The target is a bacterial response regulatory domain-containing protein.

Target sequence: MSDNLQVLLLDDEPIVGRRLKPALAKIGCEVEVFEDPEAALARMAQKEFDVVVTDIRMDQIDGMQVLEFVRDRWPRSKVIMITGYAMMSLAREAMEKGAFDFIAKPFKPDDLRRVIAKAAKALGSSLDFEAVEMEKANG

Starting minibinder sequence: MTRRERRFLRMIVRLSKMGATEAIDFFLSKYSERELRYLLRLAKKHMSREDYRRAERAVERYLRKAQ

Every structure and every effect on binding described here comes from computation, with no experiment behind it.

The starting design is the current lead, and the first mutant carries p.Phe26Leu in the binder's second helix. The original ring rests against the target's Glu68, Phe69 and Asp72. This mutation is predicted to be very damaging. No reliable complex emerges, so leucine's contacts are unknown, but a smaller, branched side chain probably cannot cover the surface that a flat ring does.

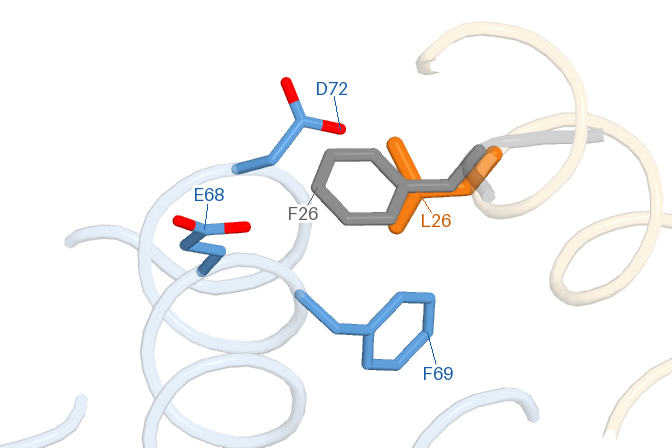
Binder p.Phe26Leu is laid onto the earlier pose near target Glu68, Phe69 and Asp72, with the old side chain gray, the new one orange and target residues blue. In every panel, a dashed line is a polar contact in that particular model; the text goes by what most predictions agree on, which may be fewer bonds.

With p.Phe26Tyr, the same ring, lying against target Glu68, Phe69 and Asp72, gains a hydroxyl. The mutant scores below the current lead, though the drop is smaller than with leucine. Its placement on the target is again uncertain. Keeping the ring may limit the harm, while in this background the hydroxyl may not find a partner to repay its loss of water.

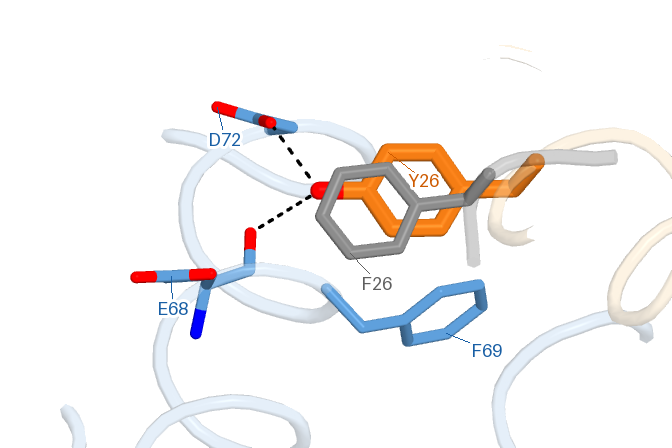
Binder p.Phe26Tyr is shown with target Glu68, Phe69 and Asp72.

The next mutant combines p.Arg10Asn, p.Met18Gln and p.Phe26Met. In the binder's first helix, Arg10 hydrogen-bonds to target Gln60 and Met18 lies over target Glu38, Ala39 and Ala42; Phe26 supplies the ring just discussed. The modelled interface deteriorates sharply, leaving no dependable pose. Losing the ring could suffice, but the shorter residue at 10 and the more polar one at 18 may also contribute.

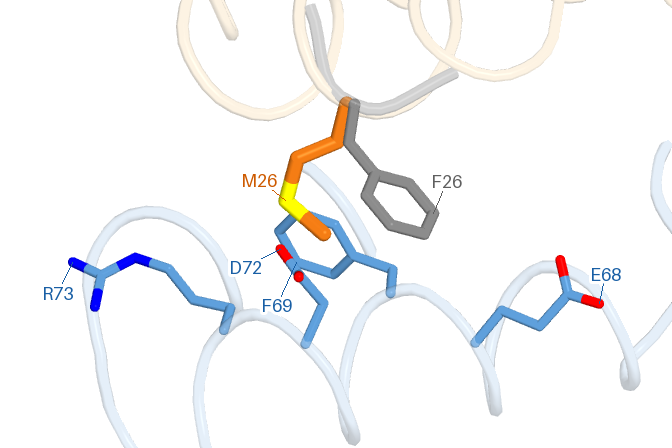
Binder p.Phe26Met is overlaid on the earlier pose beside target Glu68, Phe69, Asp72 and Arg73.

On its own, p.Met18Leu exchanges the methionine touching target Glu38, Ala39 and Ala42 for another hydrophobic residue. It is predicted to be tolerated, with essentially no change. Leucine keeps Glu38 and Ala42 but lets go of Ala39, which suggests that this contact is dispensable. With no gain, the current lead keeps methionine.

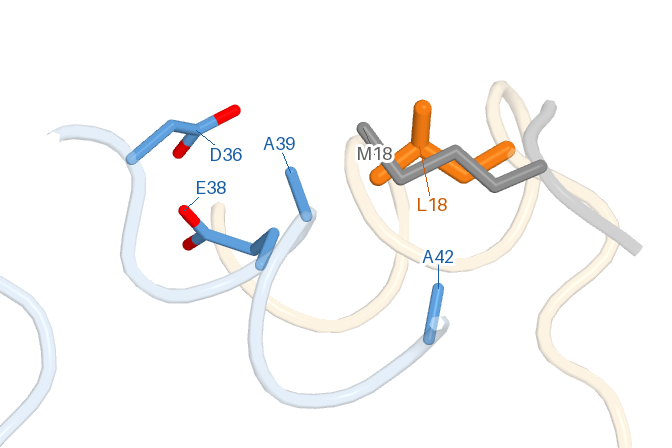
Binder p.Met18Leu appears with target Asp36, Glu38, Ala39 and Ala42.

The mutation p.Arg10Leu replaces the binder arginine that leans on target Gln60 and hydrogen-bonds to it. It is predicted to weaken binding. Leucine makes no lasting contact with the target, probably because it has neither the reach nor the hydrogen-bond donors to engage that loop residue.

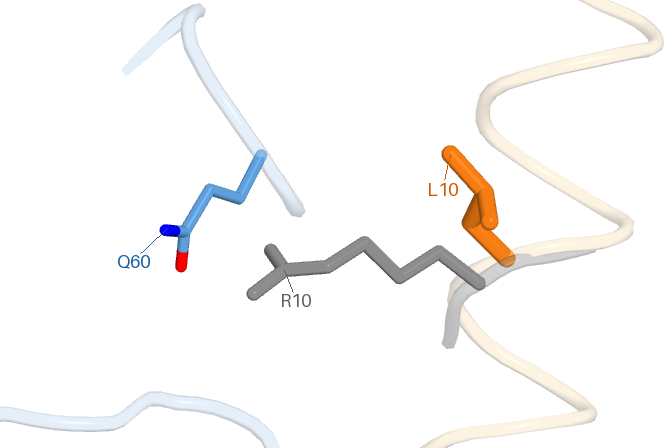
Binder p.Arg10Leu is drawn with target Gln60.

Now p.Arg10Tyr, p.Met11Phe and p.Leu15Asn alter the first helix together. Arg10 bonds to target Gln60, Met11 sits against target Glu38 and Ile61, and Leu15 also touches Glu38. The result scores far below the current lead and cannot be positioned with confidence. A rigid ring may fit poorly where methionine can flex, and asparagine gives up hydrophobic surface, but these effects cannot be separated from the loss of Arg10.

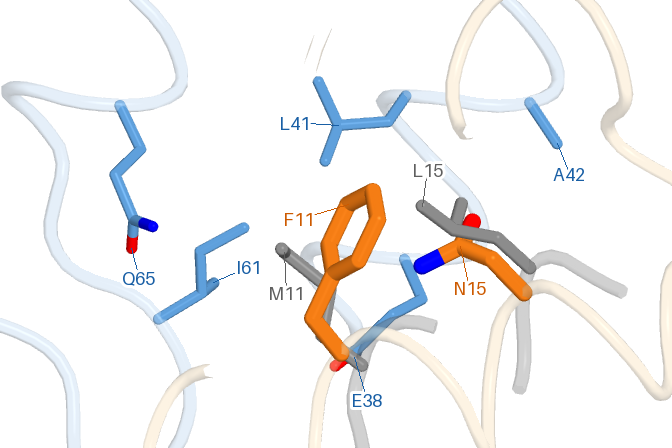
Binder p.Met11Phe and p.Leu15Asn are superimposed on the earlier pose with target Glu38, Leu41, Ala42, Ile61 and Gln65.

Another mutant brings together p.Arg7His, p.Arg14Ser and p.Met18Lys. On the same binder helix, Arg7 touches target Gln60 and hydrogen-bonds to the Asp59 backbone, Arg14 forms salt bridges with target Asp36 and Glu38, and Met18 covers target Glu38, Ala39 and Ala42. The combination is predicted to be very harmful, and no convincing complex forms. Serine cannot replace those salt bridges, making it a plausible culprit, though not a proven one.

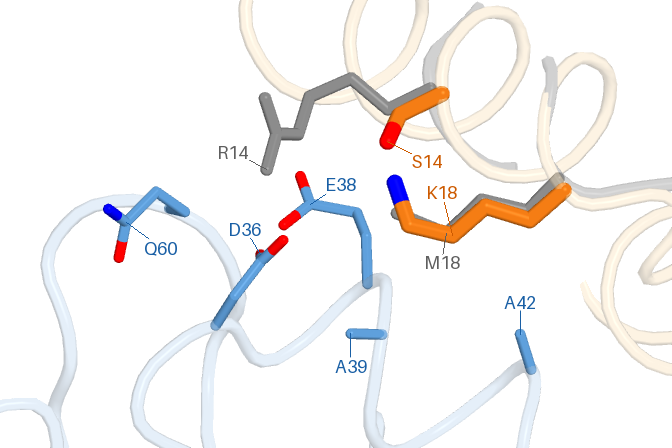
Binder p.Met18Lys and p.Arg14Ser are shown with target Asp36, Glu38, Ala39, Ala42 and Gln60.

The mutations p.Ser16Ala, p.Ala23Val and p.Phe26Tyr arrive as a set. Binder Ser16 has no persistent target contact, Ala23 in the second helix touches target Phe69, and Phe26 meets target Glu68, Phe69 and Asp72. The modelled interface improves, and all three pass into the current lead.

Val23 reaches target Leu41 as well as Phe69. Tyr26 stays against Phe69 and Asp72 while hydrogen-bonding to Asp72 and the Glu68 backbone, and Ala16 still makes no target contact. Elsewhere, binder Glu22 settles against target Arg73, and Met18 loses target Ala42. Since tyrosine alone scores below the starting design, its effect evidently depends on context. Valine may seat the helix so that the hydroxyl finds partners, and alanine may steady the first helix, but neither is tested alone.

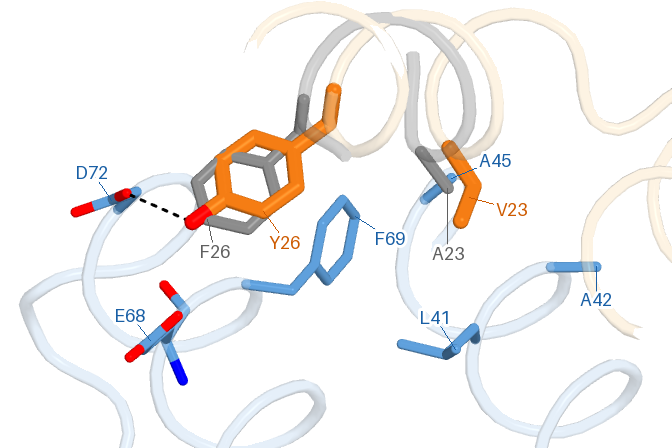
Binder p.Phe26Tyr and p.Ala23Val appear with target Leu41, Ala42, Ala45, Glu68, Phe69 and Asp72.

In this new background, p.Leu15Ile rearranges the binder side chain that rests on target Glu38. Binding is predicted to weaken greatly, and the pose becomes unreliable. Contacts alone do not explain so large an effect. Isoleucine branches closer to the backbone, which may disturb the helix or its fit against neighbouring residues.

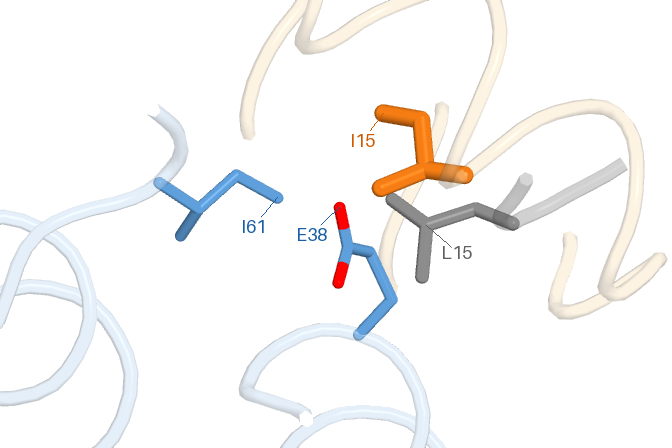
Binder p.Leu15Ile is drawn beside target Glu38 and Ile61.

The following mutant has p.Arg14Lys, p.Glu22Met and p.Tyr26Glu. Binder Arg14 pairs with target Asp36 and Glu38, Glu22 touches target Ala45 and forms a salt bridge with Arg73, and Tyr26 anchors at target Glu68, Phe69 and Asp72. These changes are predicted to be severely damaging, with no trustworthy arrangement of the chains. Lysine keeps its positive charge, but methionine cannot form a salt bridge, and glutamate at 26 would face acidic residues. Any of the three might contribute.

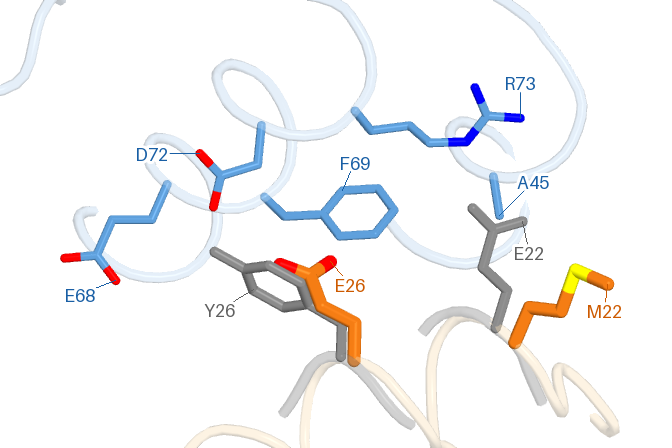
Binder p.Tyr26Glu and p.Glu22Met are placed on the earlier pose with target Ala45, Glu68, Phe69, Asp72 and Arg73.

Next come p.Met18Leu, p.Ala20Glu and p.Phe27Arg. Binder Met18 now touches target Glu38 and Ala39, Ala20 in the loop between helices meets target Ala42, and Phe27 in the second helix rests on target Leu41 and Gln65. This mutant scores well below the current lead and has no secure pose. Leucine at 18 is tolerated in the starting design, so suspicion falls on the two charges introduced against largely nonpolar surface.

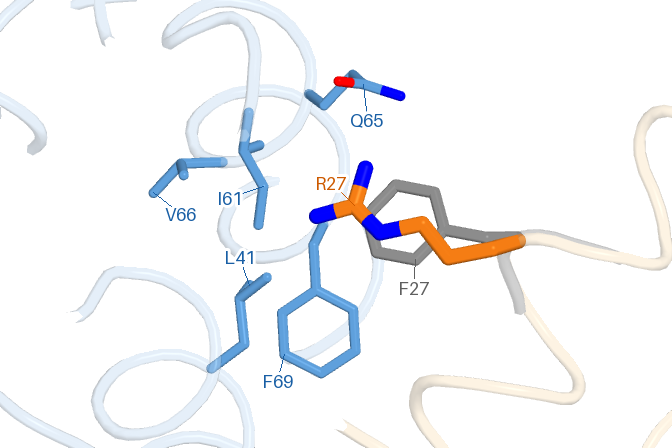
Binder p.Phe27Arg is laid over the earlier pose near target Leu41, Ile61, Gln65, Val66 and Phe69.

The single mutation p.Ala20Arg lengthens the loop residue that sits against target Ala42. The modelled interface deteriorates badly, and the binder's location is left in doubt. An alanine-to-alanine contact implies a close approach, probably with little room for a long, charged side chain. That reading also fits the earlier mutant containing glutamate here.

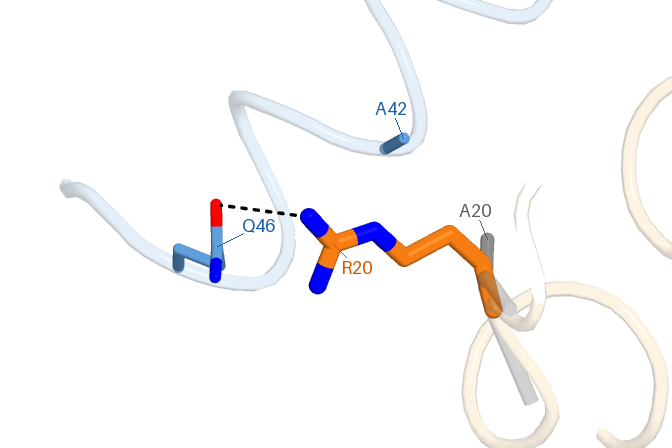
Binder p.Ala20Arg is shown next to target Ala42 and Gln46.

With p.Met11Trp, p.Arg14Glu and p.Tyr26Leu, the binder changes its contact with target Glu38 and Ile61, its salt bridges to Asp36 and Glu38, and its ring against Phe69, respectively. The trio is predicted to be highly harmful and yields no credible complex. Charge repulsion at 14, crowding at 11 and loss of the ring and hydroxyl at 26 are all possible causes.

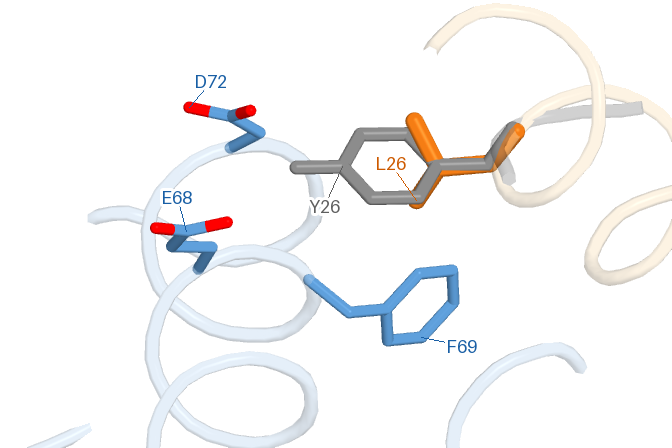
Binder p.Tyr26Leu is overlaid on the earlier pose with target Glu68, Phe69 and Asp72.

The mutation p.Val23Ile adds one methylene group to the binder residue nestled against target Leu41 and Phe69. It is predicted to weaken binding drastically, and no clear pose survives. Alanine and valine are both accommodated here, so the likely explanation is a size limit that isoleucine exceeds.

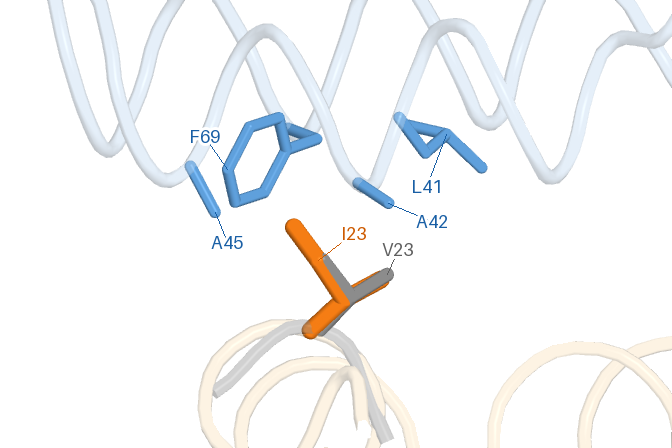
Binder p.Val23Ile appears among target Leu41, Ala42, Ala45 and Phe69.

Along the first helix, p.Arg10His, p.Arg14Ile and p.Leu15Met replace residues that meet target Gln60, the Asp36 and Glu38 pair, and Glu38, respectively. The mutant falls far below the current lead in score, without a settled position on the target. Removing two arginines probably leaves this acidic region poorly complemented, although methionine's share is unknown.

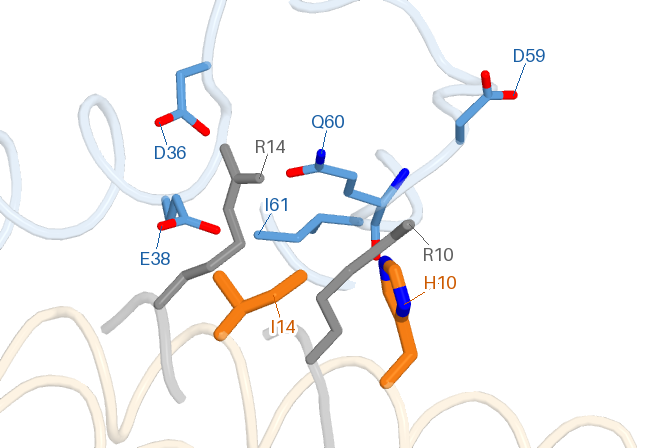
Binder p.Arg14Ile and p.Arg10His are drawn with target Asp36, Glu38, Asp59, Gln60 and Ile61.

A further mutant carries p.Arg7Gln, p.Glu22Asp and p.Phe27Leu. Binder Arg7 lies against target Gln60, Glu22 pairs with target Arg73, and Phe27 covers target Leu41 and Gln65. Together they are predicted to be very damaging, and the complex is not modelled reliably. Each replacement is shorter or smaller, so several contacts may slip out of reach at once, even though aspartate retains its charge.

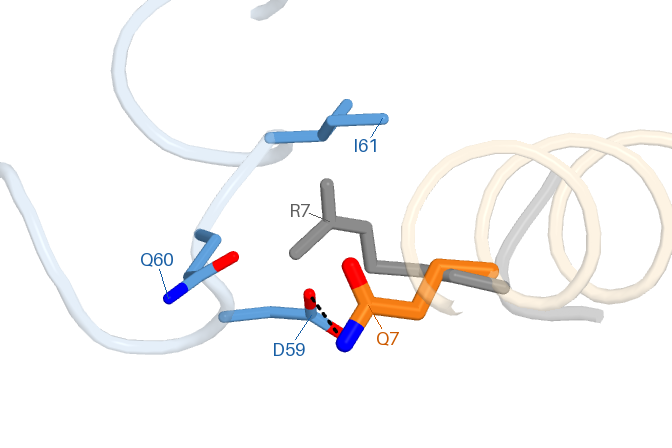
Binder p.Arg7Gln is shown with target Asp59, Gln60 and Ile61.

The set p.Arg7Leu, p.Arg14Glu and p.Tyr26Ile affects the binder's contacts with target Gln60, with Asp36 and Glu38, and with Glu68, Phe69 and Asp72, respectively. The modelled interface deteriorates severely, with no well-defined pose. As in an earlier mutant, charge reversal at 14 coincides with loss of the ring at 26, so their costs remain entangled.

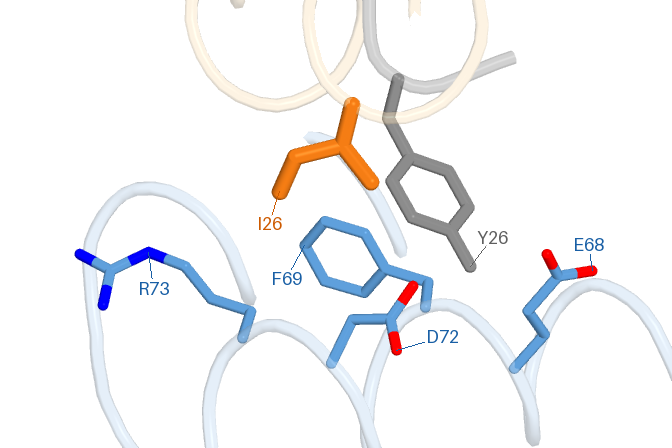
Binder p.Tyr26Ile appears beside target Glu68, Phe69, Asp72 and Arg73.

In the binder's third helix, p.Tyr38Lys replaces a tyrosine that has no regular contact with the target. The mutation is predicted to be advantageous and joins the current lead. Lysine does not touch the target either, so its contacts cannot explain the gain. It may favor the binder's helical fold or add distant attraction to the acidic face. In the resulting model, binder Lys30 forms a salt bridge with target Asp72, though the link to this mutation is uncertain.

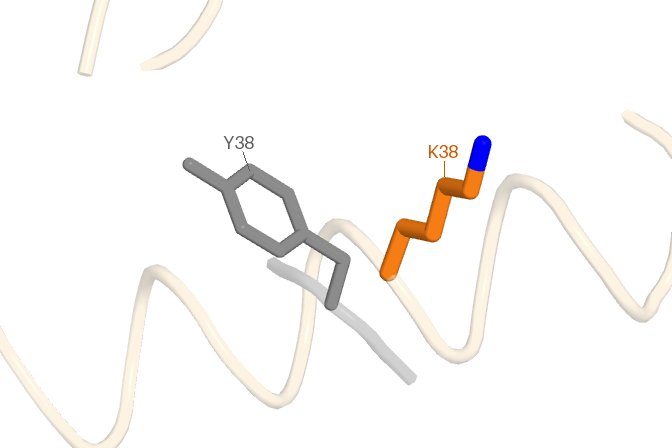
Binder p.Tyr38Lys is shown with no target residue close enough to draw.

The best design overall therefore carries p.Ser16Ala, p.Ala23Val, p.Phe26Tyr and p.Tyr38Lys. It scores far above the starting design, and its interface is predicted with confidence.

Final sequence: MTRRERRFLRMIVRLAKMGATEVIDYFLSKYSERELRKLLRLAKKHMSREDYRRAERAVERYLRKAQ

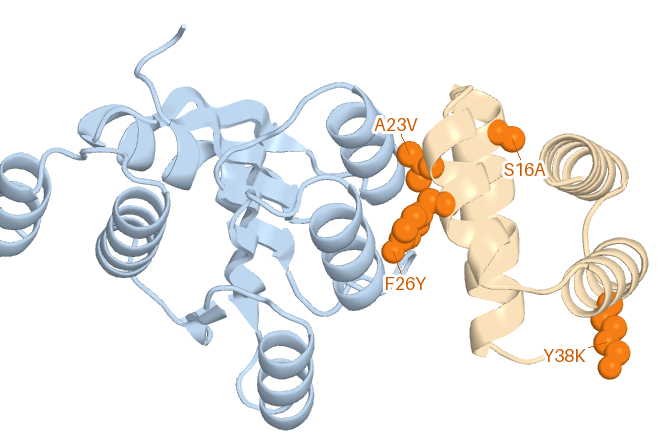
The whole final complex shows the target in pale blue and the binder in pale orange, with side chains that differ from the start as orange spheres.

For this target, the predictions favor a snug hydrophobic centre bordered by matched charges. In the binder's second helix, they favor valine at 23 against target Leu41 and Phe69, together with tyrosine at 26 to cover Phe69 and hydrogen-bond to Asp72 and the Glu68 backbone. Loop position 20 appears to need a small residue opposite target Ala42. In the first helix, leucine is preferred at 15 and arginine at 10, reaching target Gln60, while methionine or leucine serves at 18 in the starting background.

The best model also retains binder Arg14 against target Asp36 and Glu38, Glu22 against Arg73, Phe27 against Leu41 and Gln65, Met11 against Glu38 and Ile61, and Arg7 against Gln60. These positions change only in combinations, so their individual importance is less certain. Away from the interface, lysine is favored over tyrosine at 38.

The predictions argue against isoleucine at 15 or 23, long charged residues at 20, leucine at 10, losing the ring at 26, and introducing Tyr26 without its accompanying mutations. More tentatively, they discourage placing acidic side chains opposite the target's own acidic patches.